Side-chain swaps in a minibinder against a DUF2911 domain

The target is a DUF2911 domain-containing protein from an Omnitrophica bacterium.

Target sequence: MLELKGWKVWFPLTVMMAALVAMTATPSIAADDQGEAKLELAGKSIVVTYGRPSTEGKGYKSMKDGVPEGFMWRLGKNNATTLESDADLKFGDVTVEAGKYSLVGKKTKDGWDLLVHPNANRWGSPVPEEGYIATIPLKVSKPDEEAKLMTIELKEKDGKGMFALIWGDQELSTMFEVAE

Starting binder: QPSPEPSKEEKIIAFLVAMIAEDVEEAKDRSPEARREQIDQIIRQYAKYGPDPERLRAKVLQALQEDDDDDQQ

In silico complex, binder last:
Amino acid sequence: MLELKGWKVWFPLTVMMAALVAMTATPSIAADDQGEAKLELAGKSIVVTYGRPSTEGKGYKSMKDGVPEGFMWRLGKNNATTLESDADLKFGDVTVEAGKYSLVGKKTKDGWDLLVHPNANRWGSPVPEEGYIATIPLKVSKPDEEAKLMTIELKEKDGKGMFALIWGDQELSTMFEVAE
Amino acid sequence: QPSPEPSKEEKIIAFLVAMIAEDVEEAKDRSPEARREQIDQIIRQYAKYGPDPERLRAKVLQALQEDDDDDQQ
């Protein structure tokens, strides 16, 4: 949280700028098991927060042995993985209105779908049984670098946003754009 | 005698046990009642994949007890 807004101490201009830079400098790396991906796209803010499971855990090892079709994966650790956007987002033909959601994966025959749910304030498991408002196919590919801790990235690519989830040797991704 | 290959249900149960046990271990600071409620909710949810819910529950509880025993050694 920002302590800068409560400051009542007057600084010379030069010292104030240096203090702002030092105080607004990128804070130390977030806790290892907590992640946050941010993207500003078309002047709009998109944020994903998530817990970061490790490839050393029993869950990952079991998933490498095979995931049953239809399995609902929480896409994270501890609290639900959330997507918060101050704009409507378009994933191909699927629109997700501005707001805060939780994200869930659903195993398909050869890959995964990304499911979006309006309940963003919950534990990651169990996932909601119903009430999903969007289903977004994910592309399965091999990441440039394997990730011991699950890593979600939001990147700008060719004027669009890219959601990517990397865990171990698998990348799950989809493109999106700001609808408004 | 060597065990036959696991059935489809047995494979699904083993997968679900691994996923549930890891989730519950991550929430070890929660009360035992909260963890039990979490397990019950997940079992109800996963019964739709075909496994017998009482068998799944028994396997999950066994796996959590075995993890505790290993930590004591």

All structures here, and every gain or loss in binding, are computed predictions that no experiment has checked.

Step 1. E26L and Y49R give a binder that is predicted to bind far worse than the starting design, which remains the parent (the best so far). Binder E26 forms a salt bridge with target R74, and Y49 lies against target G70 and F71. Leucine cannot pair with a charge, and arginine lacks a ring, but the variant has no reliable pose to show which matters.

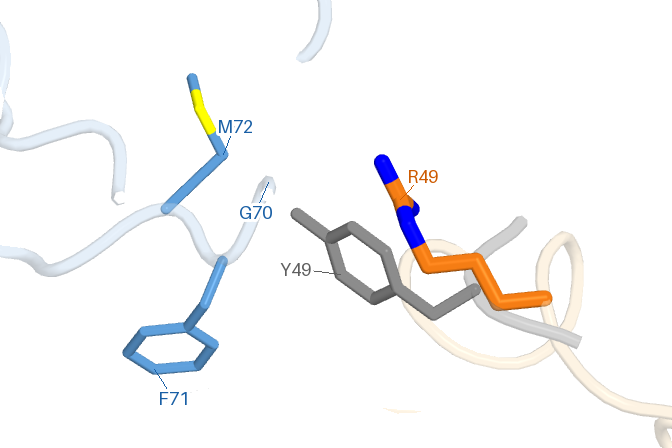
Y49R laid onto the parent's pose near target G70, F71 and M72, with the old side chain gray, the new one orange and target residues blue. The close-ups each come from a single predicted structure, whose polar contacts are dashed; only those that persist from model to model count as bonds in the text.

Step 2. With D23Q and Y49F, the design ranks far better and becomes the parent. Q23 keeps the hydrogen bond to target S125 and trades a salt bridge with R74 for packing. F49 gives up tyrosine's hydrogen bonds to the target backbone but adds P68 to its G70 and F71 contacts. Both swaps reduce polarity, which may make burial easier.

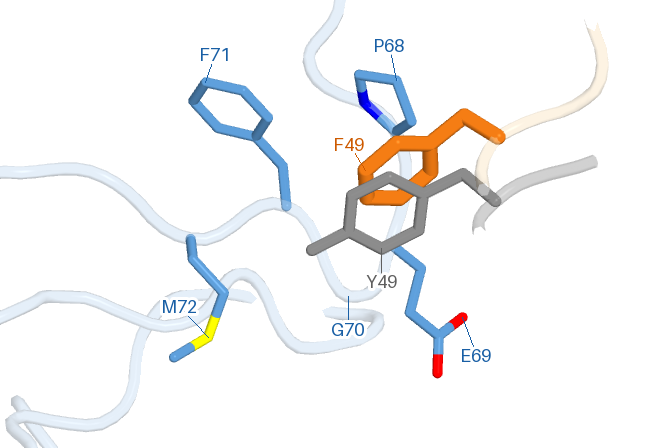
Y49F beside target P68, G70, F71 and M72.

Step 3. The pair F15I and K28P is computed to be strongly unfavorable and is dropped. The ring of F15 spans target S62, M63, V67, P68 and F71, whereas the smaller isoleucine reaches only S62 and D65. P28 gains target W123, but binder K48 loses its salt bridge to target E129. Neither swap can be blamed individually.

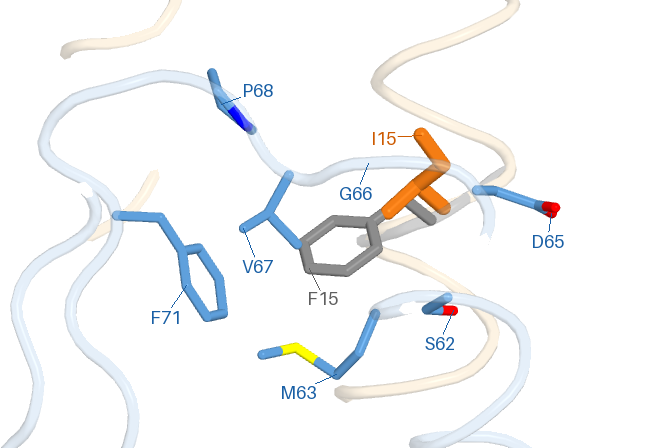
F15I beside target S62, M63, D65, V67, P68 and F71.

Step 4. I42L and Q45R make the design more likely to bind, by the model, and both are kept. R45 retains glutamine's hydrogen bond to the backbone of target V127, rests against P126 and forms a salt bridge with E129. L42 only grazes S125 and P126, where isoleucine packs. The charge pair is a plausible source of the gain, though it is not tested alone.

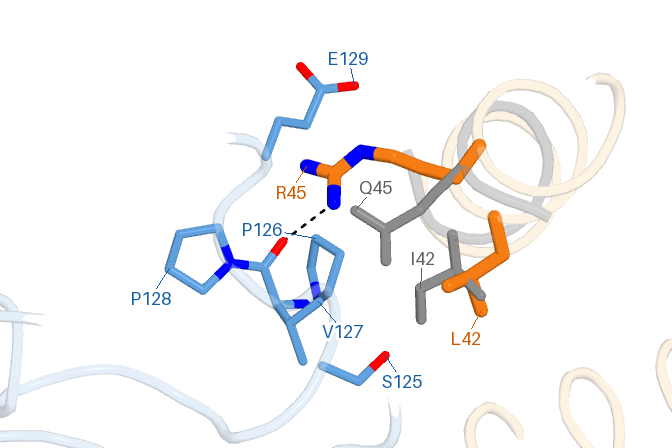
Q45R and I42L along target S125 to E129.

Step 5. A variant combining F15I, A27L, Q38L and L61I is superior by the score and becomes the parent. L27 now covers target W123 and L38 covers S125 and P126, where the old residues make no lasting contact. I15 touches target S62, D65 and V67, a smaller patch than phenylalanine's, and I61 stays off the interface. Binder E22 also gains a salt bridge to target R74. The added nonpolar packing may explain the gain; evidently F15I can be accommodated, despite step 3.

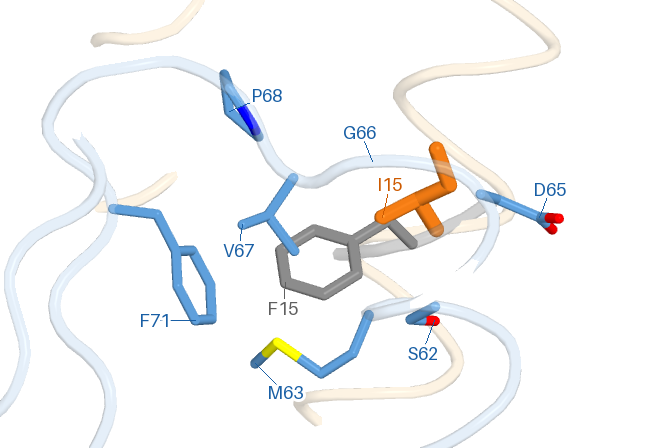
F15I among target S62, D65, V67, P68 and F71.

Step 6. M19L with E26D ranks level with the parent, which stays. L19 keeps methionine's contacts with target G59, S62 and F71 and adds M63. The shorter D26 lets go of target N78 but still pairs with R74, suggesting that charge matters more here than reach.

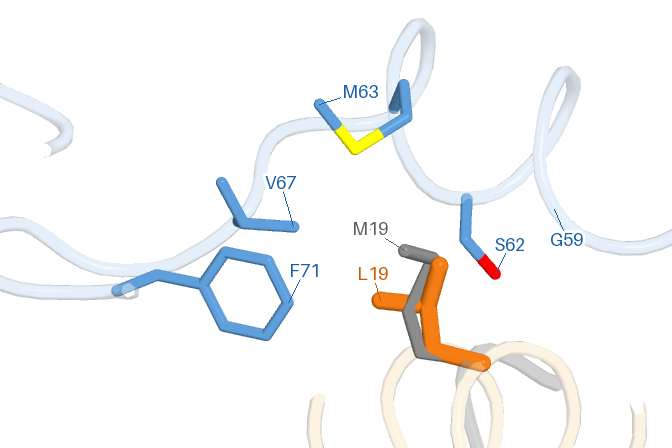
M19L beside target G59, S62, M63 and F71.

Step 7. E26L and R44G leave the design far less likely to bind, by the model, and are discarded. Two salt bridges disappear, binder E26 to target R74 and binder R44 to target E129, and the binder adopts a different pose. Glycine may also weaken the second helix. Both variants carrying L26 fare badly, which points to a need for the acid without proving it.

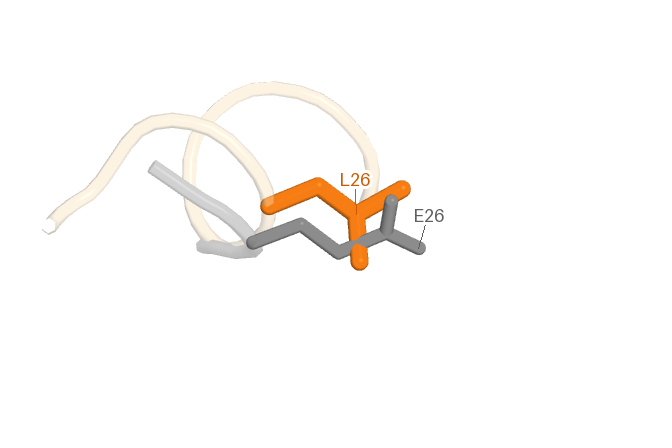
E26L, with the parent laid onto the variant's pose and no target residue in view.

Step 8. Pairing M19L with A47S has little computed effect, and the parent stands. L19 again adds target M63, while binder I15 loses target V67, so the packing may simply be redistributed. Neither alanine nor serine at position 47 engages the target.

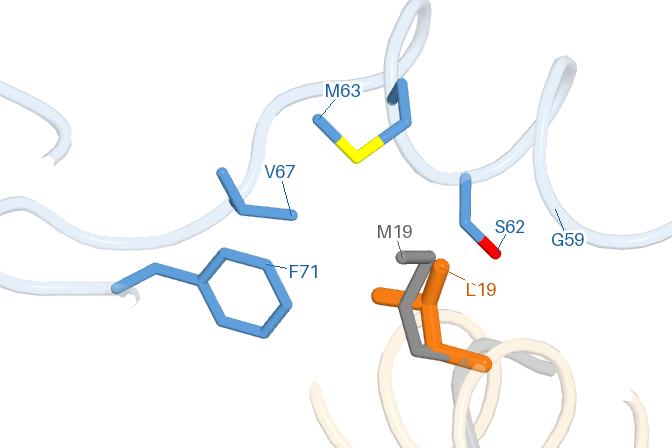
M19L near target G59, S62, M63, V67 and F71.

Step 9. Together, I15Q, L38I, R44Q and F49M rank far worse and are set aside. Polar Q15 hydrogen-bonds to the backbone of target S62 and G66 but loses the packing on D65 and V67. I38 scarcely reaches target S125 and P126, Q44 loses the E129 salt bridge, and M49 loses G70. The new hydrogen bonds apparently cannot offset these scattered losses.

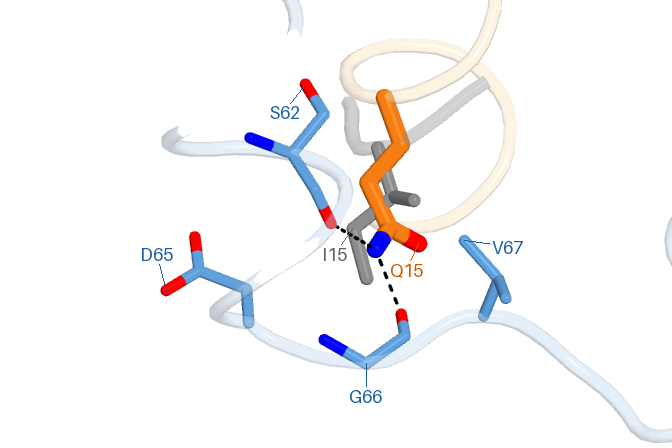
I15Q beside target S62, D65, G66 and V67.

Step 10. A18V and M19L are predicted to bind about as well as the parent and are not kept. Valine fills out alanine's faint contact with target K58 and S62, and L19 adds M63. Binder I15, however, loses target V67 and a backbone hydrogen bond to S62, perhaps cancelling any benefit.

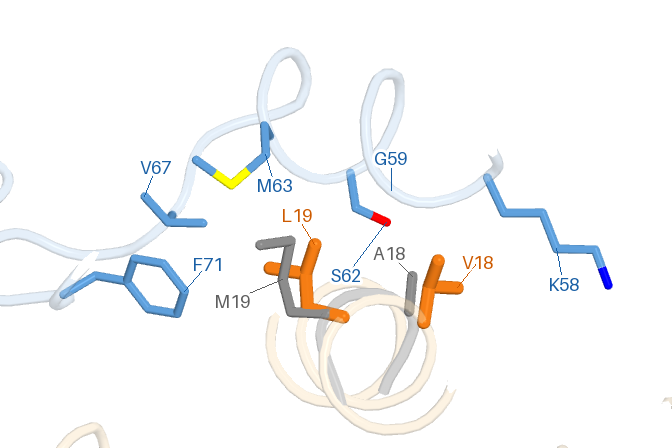
A18V and M19L facing target K58, G59, S62, M63 and F71.

Step 11. The score cannot separate a variant with M19L and Q41T from the parent, so nothing is carried forward. T41 settles against target P126, which glutamine only brushes, and L19 adds M63 as before. Meanwhile binder R45 loses P126 and its salt bridge to E129, so that bridge appears dispensable here.

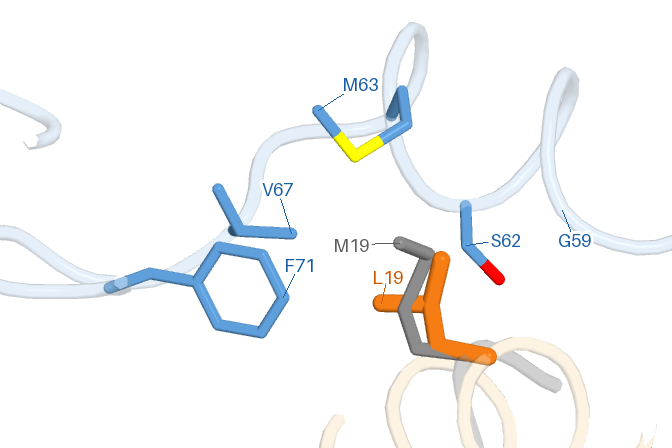
M19L with target G59, S62, M63 and F71.

Step 12. E26D with K28P is computed to be neutral, leaving the parent in place. D26 again keeps target R74 and K77 while losing N78. P28 takes over target W123 from binder L27, exchanging one nonpolar partner for another. Both swaps of step 3 have now been tolerated in other combinations, so their effects seem to depend on context.

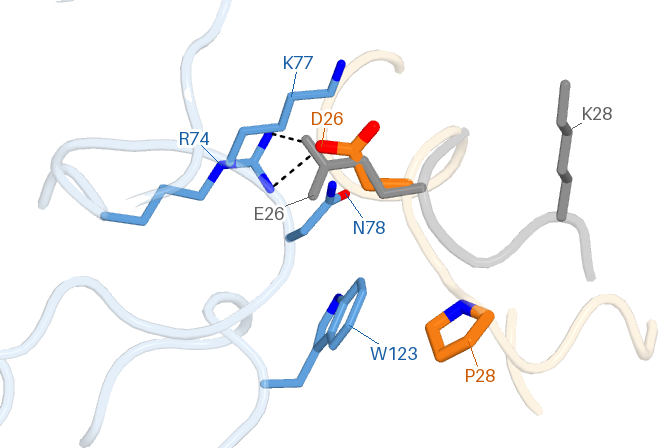
E26D and K28P near target R74, K77, N78 and W123.

Step 13. P2L and R45Q rank about the same as the parent, which is retained. Position 2 is away from the target with either residue. Q45 loses the salt bridge to target E129 but keeps the hydrogen bond to the V127 backbone, and binder Q41 and L42 take up P126. This weakens the case that arginine alone drives the gain in step 4.

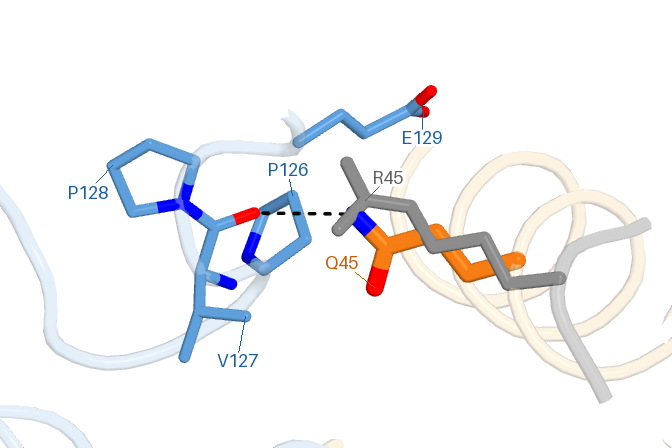
R45Q beside target P126, V127, P128 and E129.

Step 14. Predicted binding hardly moves with L16M and M19L, and neither is adopted. M16 contacts target P68 in place of leucine's F71, while L19 holds F71 and adds M63. Both positions remain nonpolar, which may be why the exchange is tolerated.

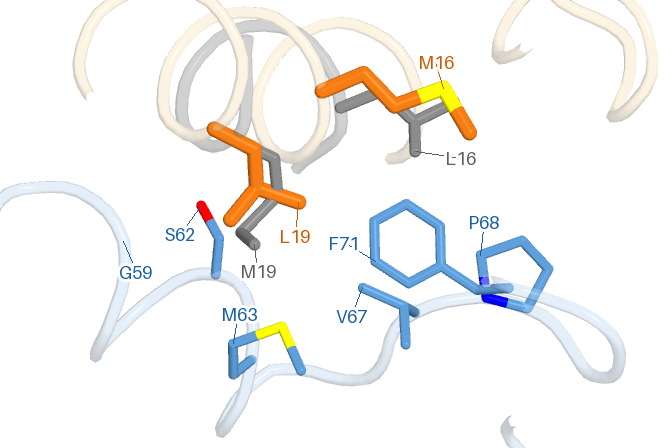
L16M and M19L near target G59, S62, M63, P68 and F71.

Step 15. A binder with Q41R and Y46V is far inferior by the score and is rejected. Y46 lies against target F71, but valine makes no lasting contact, and R41 loses glutamine's light touch on P126. The binder docks differently. Losing the ring is the likelier cause, since position 41 contributes little in the parent.

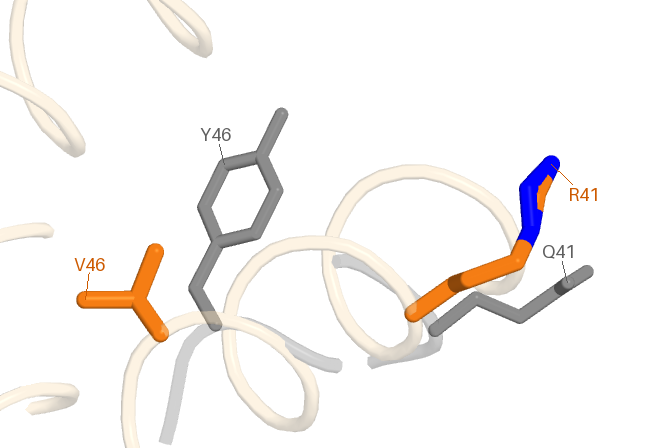
Y46V and Q41R, with the parent laid onto the variant's pose and no target residue in view.

Step 16. L16H and R44K are computed to be highly unfavorable, so the parent stays. The more polar histidine loses leucine's contact with target F71. Lysine keeps the positive charge yet fails to hold target E129, and the pose shifts. Since step 14 tolerates methionine leaving F71, histidine's polarity or shape, or the lost salt bridge, may be responsible.

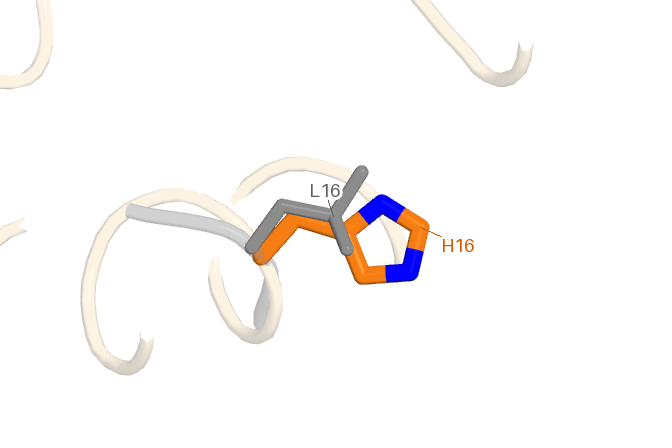
L16H, with the parent laid onto the variant's pose and no target residue in view.

Step 17. With Y46Q and F49A, the design is predicted to bind far worse, and both swaps are discarded. Q46 only skims target F71, and A49 loses P68, G70 and F71 altogether. The binder shifts, and its E22 and R45 lose their salt bridges. The two rings probably anchor the second helix.

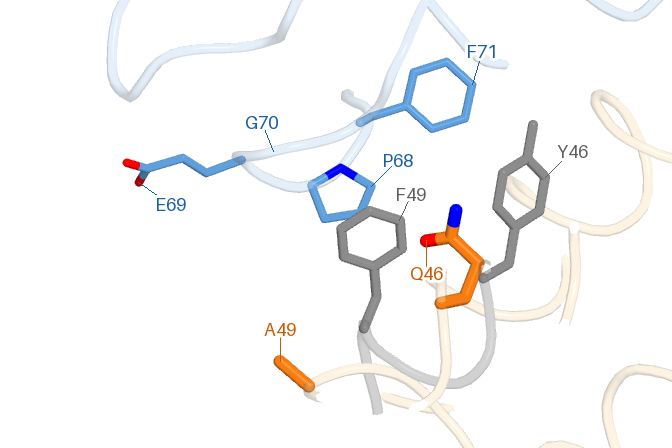
F49A and Y46Q beside target P68, E69, G70 and F71.

The best design is that of step 5. It carries F15I, D23Q, A27L, Q38L, I42L, Q45R, Y49F and L61I, has a confidently modelled interface and ranks far better than the start.

Final binder: QPSPEPSKEEKIIAILVAMIAEQVEELKDRSPEARRELIDQLIRRYAKFGPDPERLRAKVIQALQEDDDDDQQ

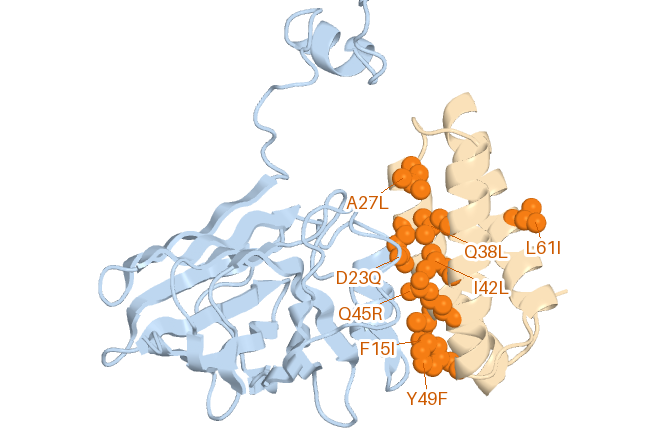
The final complex, with the target pale blue, the binder pale orange and side chains that differ from the start as orange spheres.

Because the swaps come in groups, the lessons for single positions are inferences. The predictions favor a nonpolar cluster around target F71, with rings at binder positions 46 and 49 and leucine or methionine at 16 and 19. They also favor a nonpolar residue at 15 beside target S62 and V67, and leucines at 27 and 38 over target W123, S125 and P126.

Around that packing, they favor an acid at binder 26 for target R74, glutamine at 23 for S125, arginine at 44 for E129, and arginine or glutamine at 45 for the V127 backbone. The swaps to avoid are those that recur in poorly ranked designs: removing either ring, making 15 or 16 polar, stripping the charge from 26, or replacing R44.